Interviewer: A loop phenylalanine sits beside hydrophobic strands at this site on the target, a peptidase S74 domain-containing protein.

The target reads: MIITGGAIAQPSPSSTTDYDPTASLSLTIPFGAGGIRDFGISLNLLTTNEENAWMGGAGVTFYPARDNKLGCSVIGGRNFTNSELHFGYDFCQKVFNFGVGVLDTKGEDSVEVLQDSDIRLKQDVEQIATLDNGLKLYSFKYLWDDTTYVGVMAQDLLQQAGYRDTVTTGNNGFYAVYYSRLGLKMVTLDEWQQDNTSIFL

The starting nanobody reads: QVQLQESGGGLVQAGGSLRLSCAASGNISGINLMGWYRQAPGKEREFVAGIVGDIELYADSVKGRFTISRDNAKNTVYLQMNSLKPEDTAVYYCAAIVLRRARAYWGQGTQVTVSS

In silico complex, binder last:
Amino acid sequence: MIITGGAIAQPSPSSTTDYDPTASLSLTIPFGAGGIRDFGISLNLLTTNEENAWMGGAGVTFYPARDNKLGCSVIGGRNFTNSELHFGYDFCQKVFNFGVGVLDTKGEDSVEVLQDSDIRLKQDVEQIATLDNGLKLYSFKYLWDDTTYVGVMAQDLLQQAGYRDTVTTGNNGFYAVYYSRLGLKMVTLDEWQQDNTSIFL
Amino acid sequence: QVQLQESGGGLVQAGGSLRLSCAASGNISGINLMGWYRQAPGKEREFVAGIVGDIELYADSVKGRFTISRDNAKNTVYLQMNSLKPEDTAVYYCAAIVLRRARAYWGQGTQVTVSS
């Protein structure tokens, strides 16, 4: 990793799933000792809409061939691009099921943007605004770069409840911040002065 | 609205073969599953075979004897029924699911009778 004022795109941390609940519609296939015996249509609420993520959920199923009998399931599975695959148990019908479904996933546009955000790497730091959520915006330069940027400080985020998961320690031992998780992007001071909303995703 | 038209039923001796066809017409975009159910007199409608994307699904009672296939150009699904048994006697219904409409569509059914 180069310690610069530029963006560093990295995958989401492996242990953290974005909790952005969503709905899916699925074709649901109950199965048991006698194999596949029916199919159903399910409406599911999933724990995340993130592409290529493990998820959990719950859903209701109706079975058109059985006078629209209803099932109620807890499910677990994996999201893909605008689709999902899951396994579950229907507590109402007392059967296991397998499902393939559709949803609107958040994918390539959700790439985590990790920026060096440790105050120890910065000079000429001046607070220029406070966001509605209480986060302070600063103008600053990195120690190696003559460009003035607008962004946040990792040290502020560590002190504010609810934001600790946006901060990580880079390989160089200095803090970095997932700007994407804040709904922000780092911009130059010139960009910010031209449009104060430029800092938002 | 999807209209399904079955054909190919009839009378056949045990051990014989029949090929059922189901042609889909109308607003056929977004069909996720096409397949077959059957219903013998006095019994519940039961799943026979279905196709979801490239995946073929079969009830245990017909595996190895029945083959489902699809002709995408004709929007038609076929059920090749081999080694027929008297127990296969039923009205066979074509079914289609359009998941985004949360709807299942059914054909009128075609009678298959297997004599001993």

How are edits judged?

Designer: Each candidate is compared with the incumbent, the best design so far. All structures and outcomes are computed, not measured. Numbering runs sequentially along each chain; edited residues are the binder's, and those they touch are the target's.

Interviewer: Take phenylalanine in place of both Ile97 and Ala102, in CDR3. Ile97 touches Leu27, Phe39 and Ile41; Ala102 grazes Ile41.

Designer: A predicted gain, and both edits stay. Phe97 keeps those partners and adds Pro64, while Phe102 spreads across Leu25, Ile41, Ser42, Leu43 and Phe62. Binder Leu99 also picks up Leu27 and Ile41. The rings probably bury more hydrophobic surface, though neither earns credit alone.

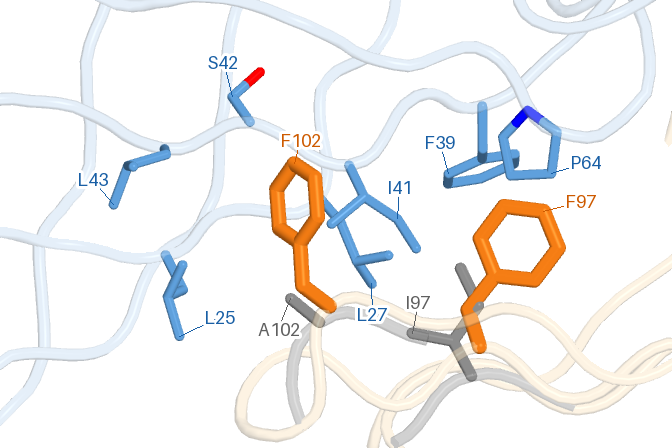
Phenylalanines replace Ile97 and Ala102 near target Phe39 and Ile41, with old side chains gray, new ones orange and target residues blue. Each close-up shows one of several predicted models, with close polar atoms joined by dashes; a bond that most other predictions lack is treated as absent in the text.

Interviewer: What about leucine in place of Ala59, which brushes Ile36 from CDR2, and histidine in place of CDR3's Arg101, which has no steady partner?

Designer: A large predicted loss, with no reliable placement on the target. Leucine might crowd Ile36.

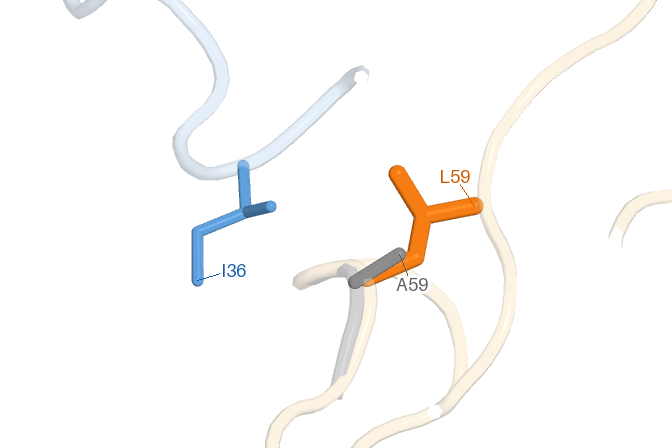
Leucine replaces Ala59 near target Ile36.

Interviewer: In CDR3, glycine in place of Ala104, which rests against Pro64, and threonine in place of Tyr105, which lacks stable contacts?

Designer: Far inferior by the score, and the binding mode is uncertain. Glycine removes a contacting methyl group and may loosen the loop.

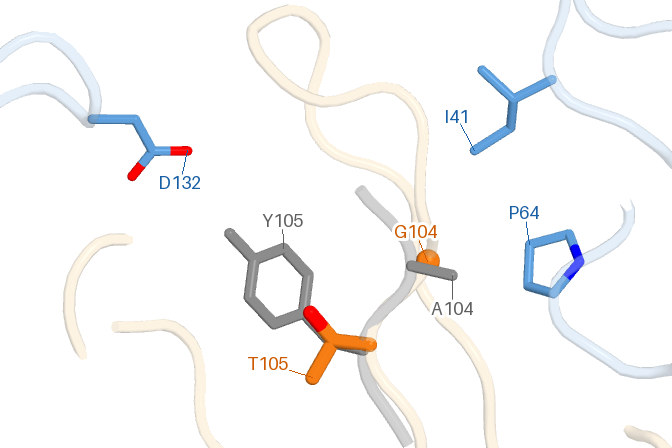
Glycine and threonine replace Ala104 and Tyr105 near target Ile41 and Pro64.

Interviewer: Methionine in place of CDR1's unengaged Asn27, and asparagine in place of CDR3's Leu99, which covers Leu25, Ser26, Leu27 and Ile41?

Designer: The predicted loss is large, leaving no convincing complex. A polar amide probably suits that greasy patch poorly.

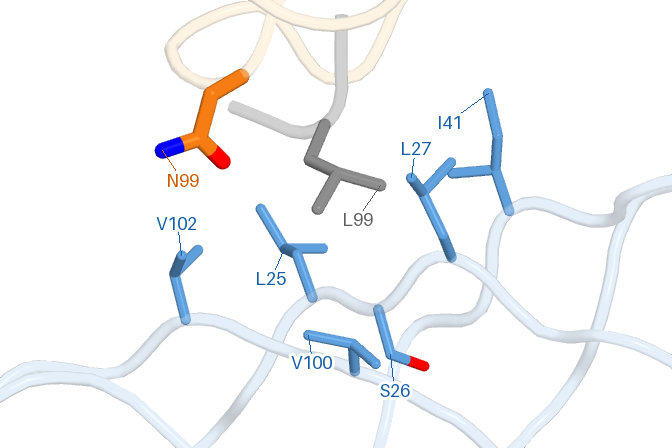
Asparagine replaces Leu99 near target Leu25, Leu27 and Ile41.

Interviewer: Valine in place of CDR1's Leu33, which meets Leu27 and Phe39, and asparagine in place of CDR3's Arg103, which skims Ile41?

Designer: This candidate is far inferior by the score. Its position is unresolved, so contacts cannot explain why.

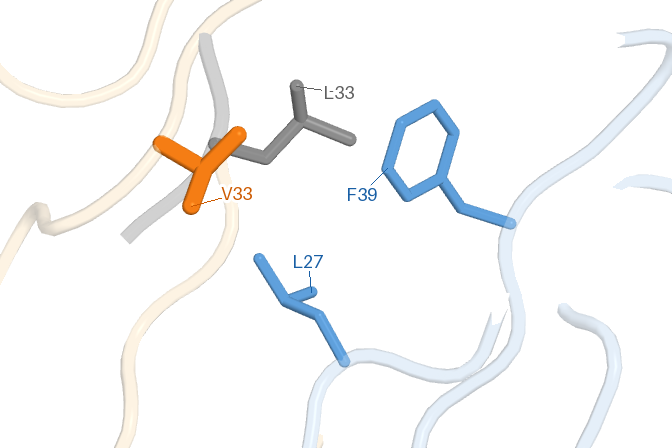
Valine replaces Leu33 near target Leu27 and Phe39.

Interviewer: Phenylalanine in place of that same Leu33, and leucine in place of Phe97, which spans Leu27, Phe39, Ile41 and Pro64?

Designer: A large predicted loss. Phe33 keeps both partners, but Leu97 gives up Phe39 and Pro64, and binder Glu44 loses its salt bridge to target Arg66. Reduced coverage from position 97 plausibly contributes.

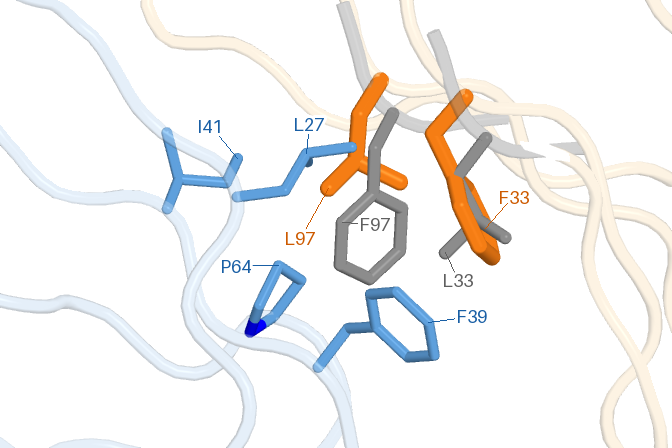
Phenylalanine and leucine replace Leu33 and Phe97 near target Leu27, Phe39 and Pro64.

Interviewer: Valine in place of Leu33 again, with aspartate in place of Phe102, the ring against Ile41, Leu43 and their neighbors?

Designer: By the score it is far inferior, with no dependable pose. Burying a carboxylate there is probably costly, although the valine also appeared in an earlier loss.

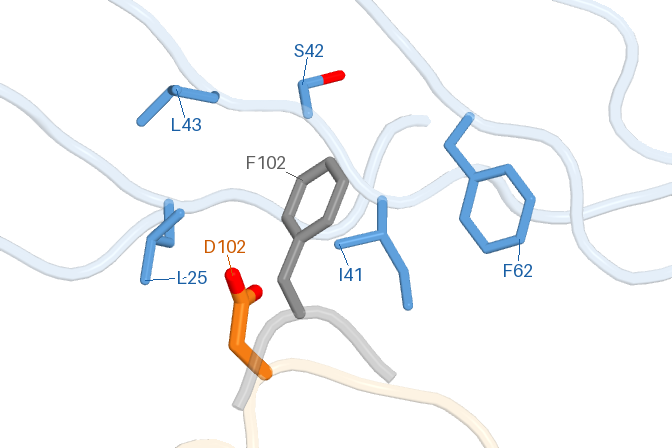
Aspartate replaces Phe102 near target Ile41, Leu43 and Phe62.

Interviewer: Isoleucine back in place of Phe97, whose partners include Phe39 and Pro64, and asparagine in place of the unengaged Arg101?

Designer: A predicted loss. Ile97 reaches only Leu27 and Ile41, and Asn101 finds no partner, again suggesting that a branched chain covers less than the ring.

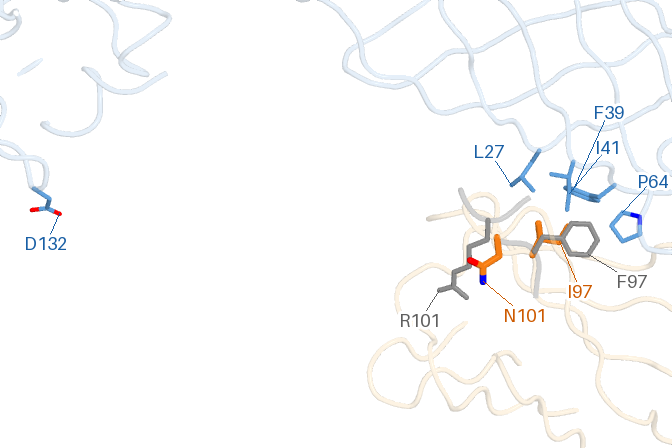
Isoleucine and asparagine replace Phe97 and Arg101, shown with target Phe39, Pro64 and Asp132.

Interviewer: On those two hydrophobic patches, methionine in place of Phe97 and arginine in place of Phe102?

Designer: Together they bring a large predicted loss. Met97 retains the ring's partners, whereas Arg102 merely grazes Leu25 and Ile41. That points toward the charged residue, without isolating it.

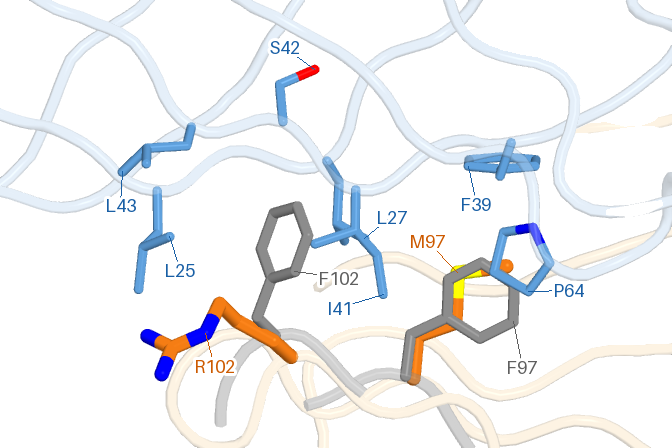
Methionine and arginine replace Phe97 and Phe102 near target Leu25, Phe39 and Ile41.

Interviewer: Phenylalanine in place of Asn27 and leucine in place of Arg101, neither in steady contact?

Designer: Far inferior by the score. No trustworthy pose emerges, and the cause is unclear.

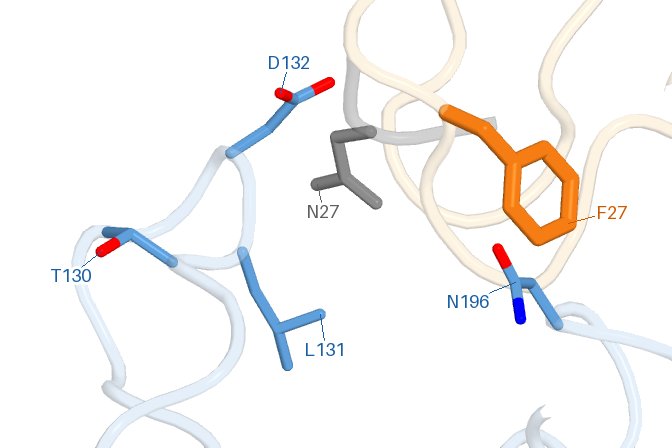
Phenylalanine replaces Asn27, shown with target Leu131 and Asp132.

Interviewer: Phenylalanine in place of Leu33, beside Leu27 and Phe39, and valine in place of the unengaged Tyr105?

Designer: Another large predicted loss, with uncertain docking. Crowding at 33 or altered CDR3 shape could be responsible.

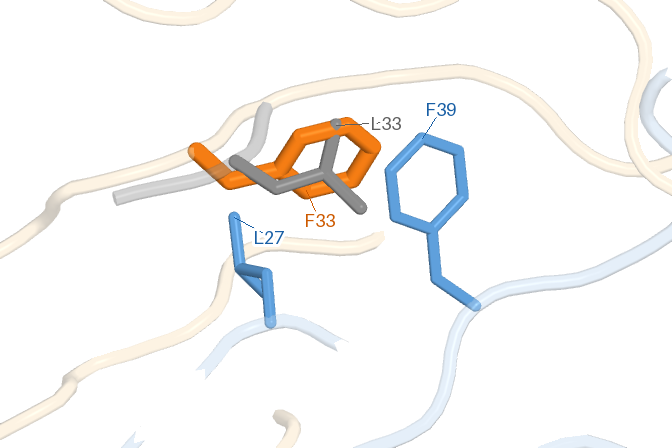
Phenylalanine replaces Leu33 near target Leu27 and Phe39.

Interviewer: Asparagine in place of CDR1's Ser29 and leucine in place of Tyr105, both without lasting contacts?

Designer: The pair is far inferior by the score and cannot be placed reliably. Every candidate replacing Tyr105 loses, so it may support the loop, but it never changes alone.

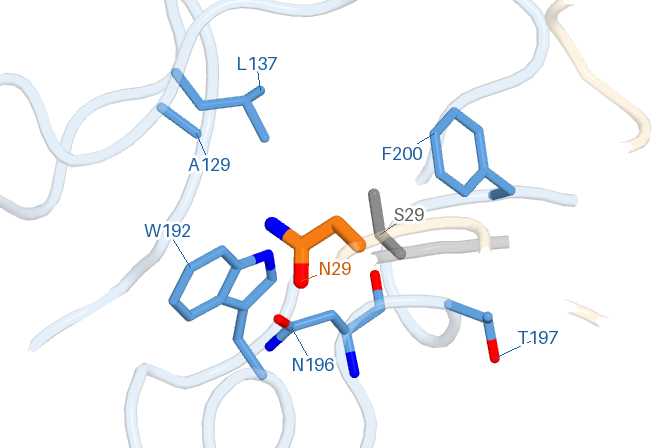
Asparagine replaces Ser29, shown with target Trp192 and Asn196.

Interviewer: Threonine in place of CDR1's Ile28 and leucine in place of CDR2's Gly53, also without steady partners?

Designer: Superior by the score, this becomes the incumbent. Thr28 stays unengaged, while Leu53 lightly touches Val100. That may extend the hydrophobic interface, though it is a thin explanation.

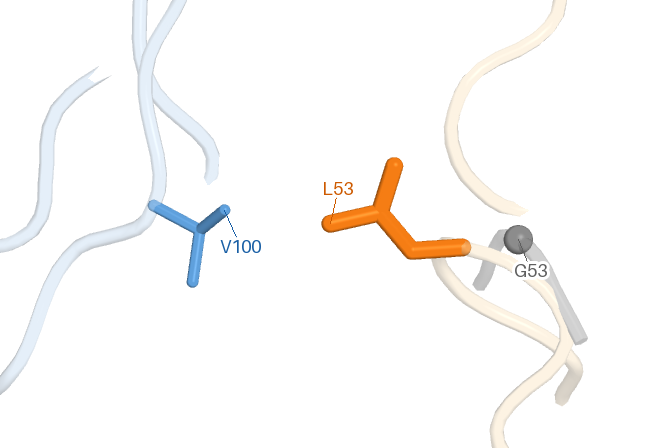
Leucine replaces Gly53 near target Val100.

Interviewer: Leucine in place of both Phe102, with its broad patch, and Arg103, which skims Ile41?

Designer: A large predicted loss. Leu102 keeps only Leu25, and Leu103 has no steady partner. In the binder's framework, Tyr37 loses packing against Asp38, and Phe47 loses packing and a backbone hydrogen bond with Arg37. The whole binder may shift.

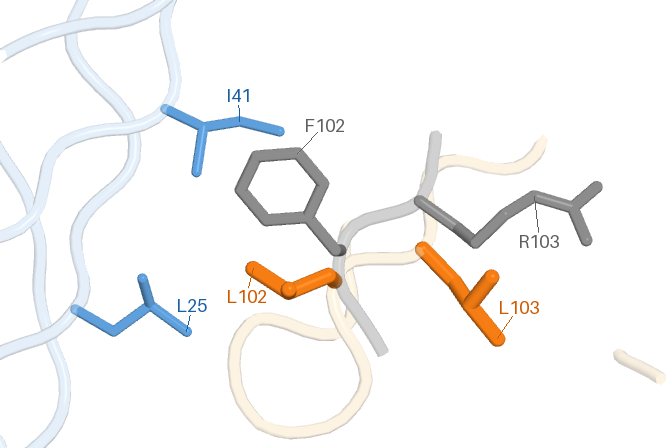
Leucines replace Phe102 and Arg103 near target Leu25 and Ile41.

Interviewer: Glycine in place of Leu33, still against Leu27 and Phe39, and leucine in place of CDR2's unengaged Ile55?

Designer: A predicted gain, carried forward. Gly33 just brushes Leu27, and Leu55 grazes Phe98. Binder Phe47, Val52 and Leu57 gain Asp38, Val100 and Ile29 respectively, though some contacts disappear, including binder Asn32 with Leu27. Removing bulk perhaps lets CDR2 settle closer.

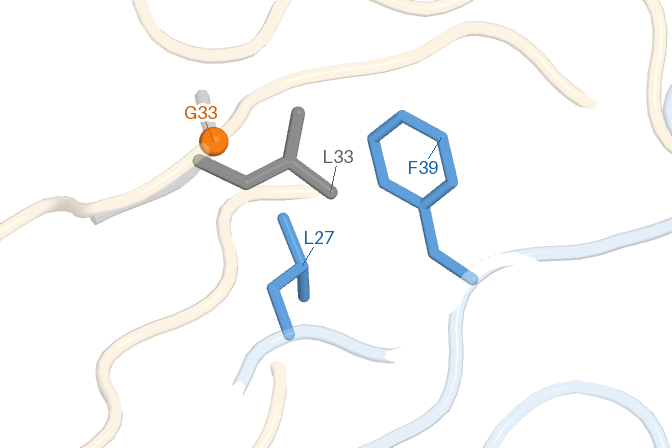
Glycine replaces Leu33 near target Leu27 and Phe39.

Interviewer: Now leucine in place of Phe102, still on its patch, and threonine in place of Arg103, beside Ile41?

Designer: About level by the score, so the incumbent stays. Leu102 rests only on Phe62, while Thr103 brushes Ile41 and Phe62. The contacts don't explain why so little changes.

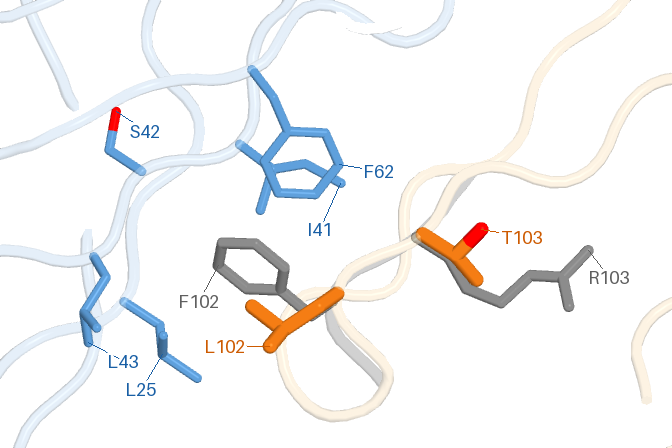
Leucine and threonine replace Phe102 and Arg103 near target Ile41 and Phe62.

Interviewer: And leucine in place of that Phe102, with proline in place of CDR2's Tyr58, which grazes Ile36?

Designer: Essentially no predicted change, and neither edit is kept. Leu102 holds only Leu25, and Pro58 has no steady partner. Binder Leu57 loses Phe98, and binder Asp60 its backbone hydrogen bond to Gly34. This incumbent may depend less on the ring at 102.

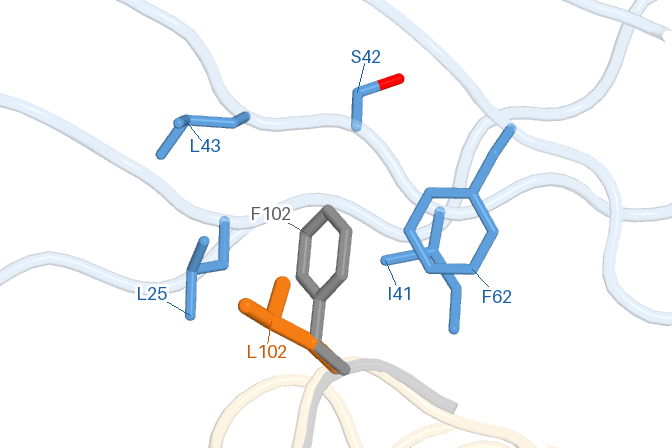
Leucine replaces Phe102 near target Leu25, Ile41 and Phe62.

Interviewer: Which design is best overall?

Designer: The incumbent carrying Thr28, Gly33, Leu53, Leu55, Phe97 and Phe102. It is far superior to the start by the score, with a confidently modelled interface.

It reads: QVQLQESGGGLVQAGGSLRLSCAASGNTSGINGMGWYRQAPGKEREFVAGIVLDLELYADSVKGRFTISRDNAKNTVYLQMNSLKPEDTAVYYCAAFVLRRFRAYWGQGTQVTVSS

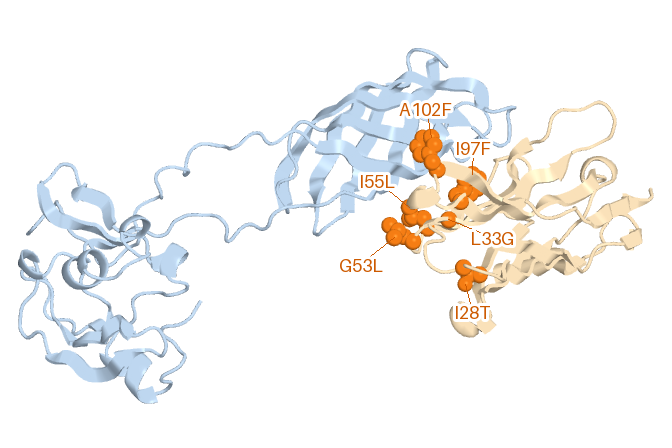
The final complex shows the target pale blue, the binder pale orange and the changed side chains as orange spheres.

Interviewer: What does this target want from a binder?

Designer: The predictions favor broad hydrophobic coverage. In CDR3, that means an aromatic ring at 97 over target Leu27, Phe39, Ile41 and Pro64, leucine at 99 along the Leu25 strand, and phenylalanine at 102, where leucine is tolerated only in the later candidates. In CDR2, aliphatic residues at 52 and 53 cover target Val100, and Leu57 reaches Ile29, Ile36, Phe39 and Phe98, perhaps helped by glycine at 33.

Around these, binder Tyr37 hydrogen-bonds to Asp38 and the Phe39 backbone, Phe47 lies along the same target loop, and Asp60 bonds to the backbone of Gly34 and Gly35. Binder Ala104 and Trp106 cover Pro64.

Since the edits come in pairs, individual blame is tentative. Still, the predictions favor avoiding charge at 102, a polar residue at 99, branched chains at 97, a ring at 33 and replacement of Tyr105.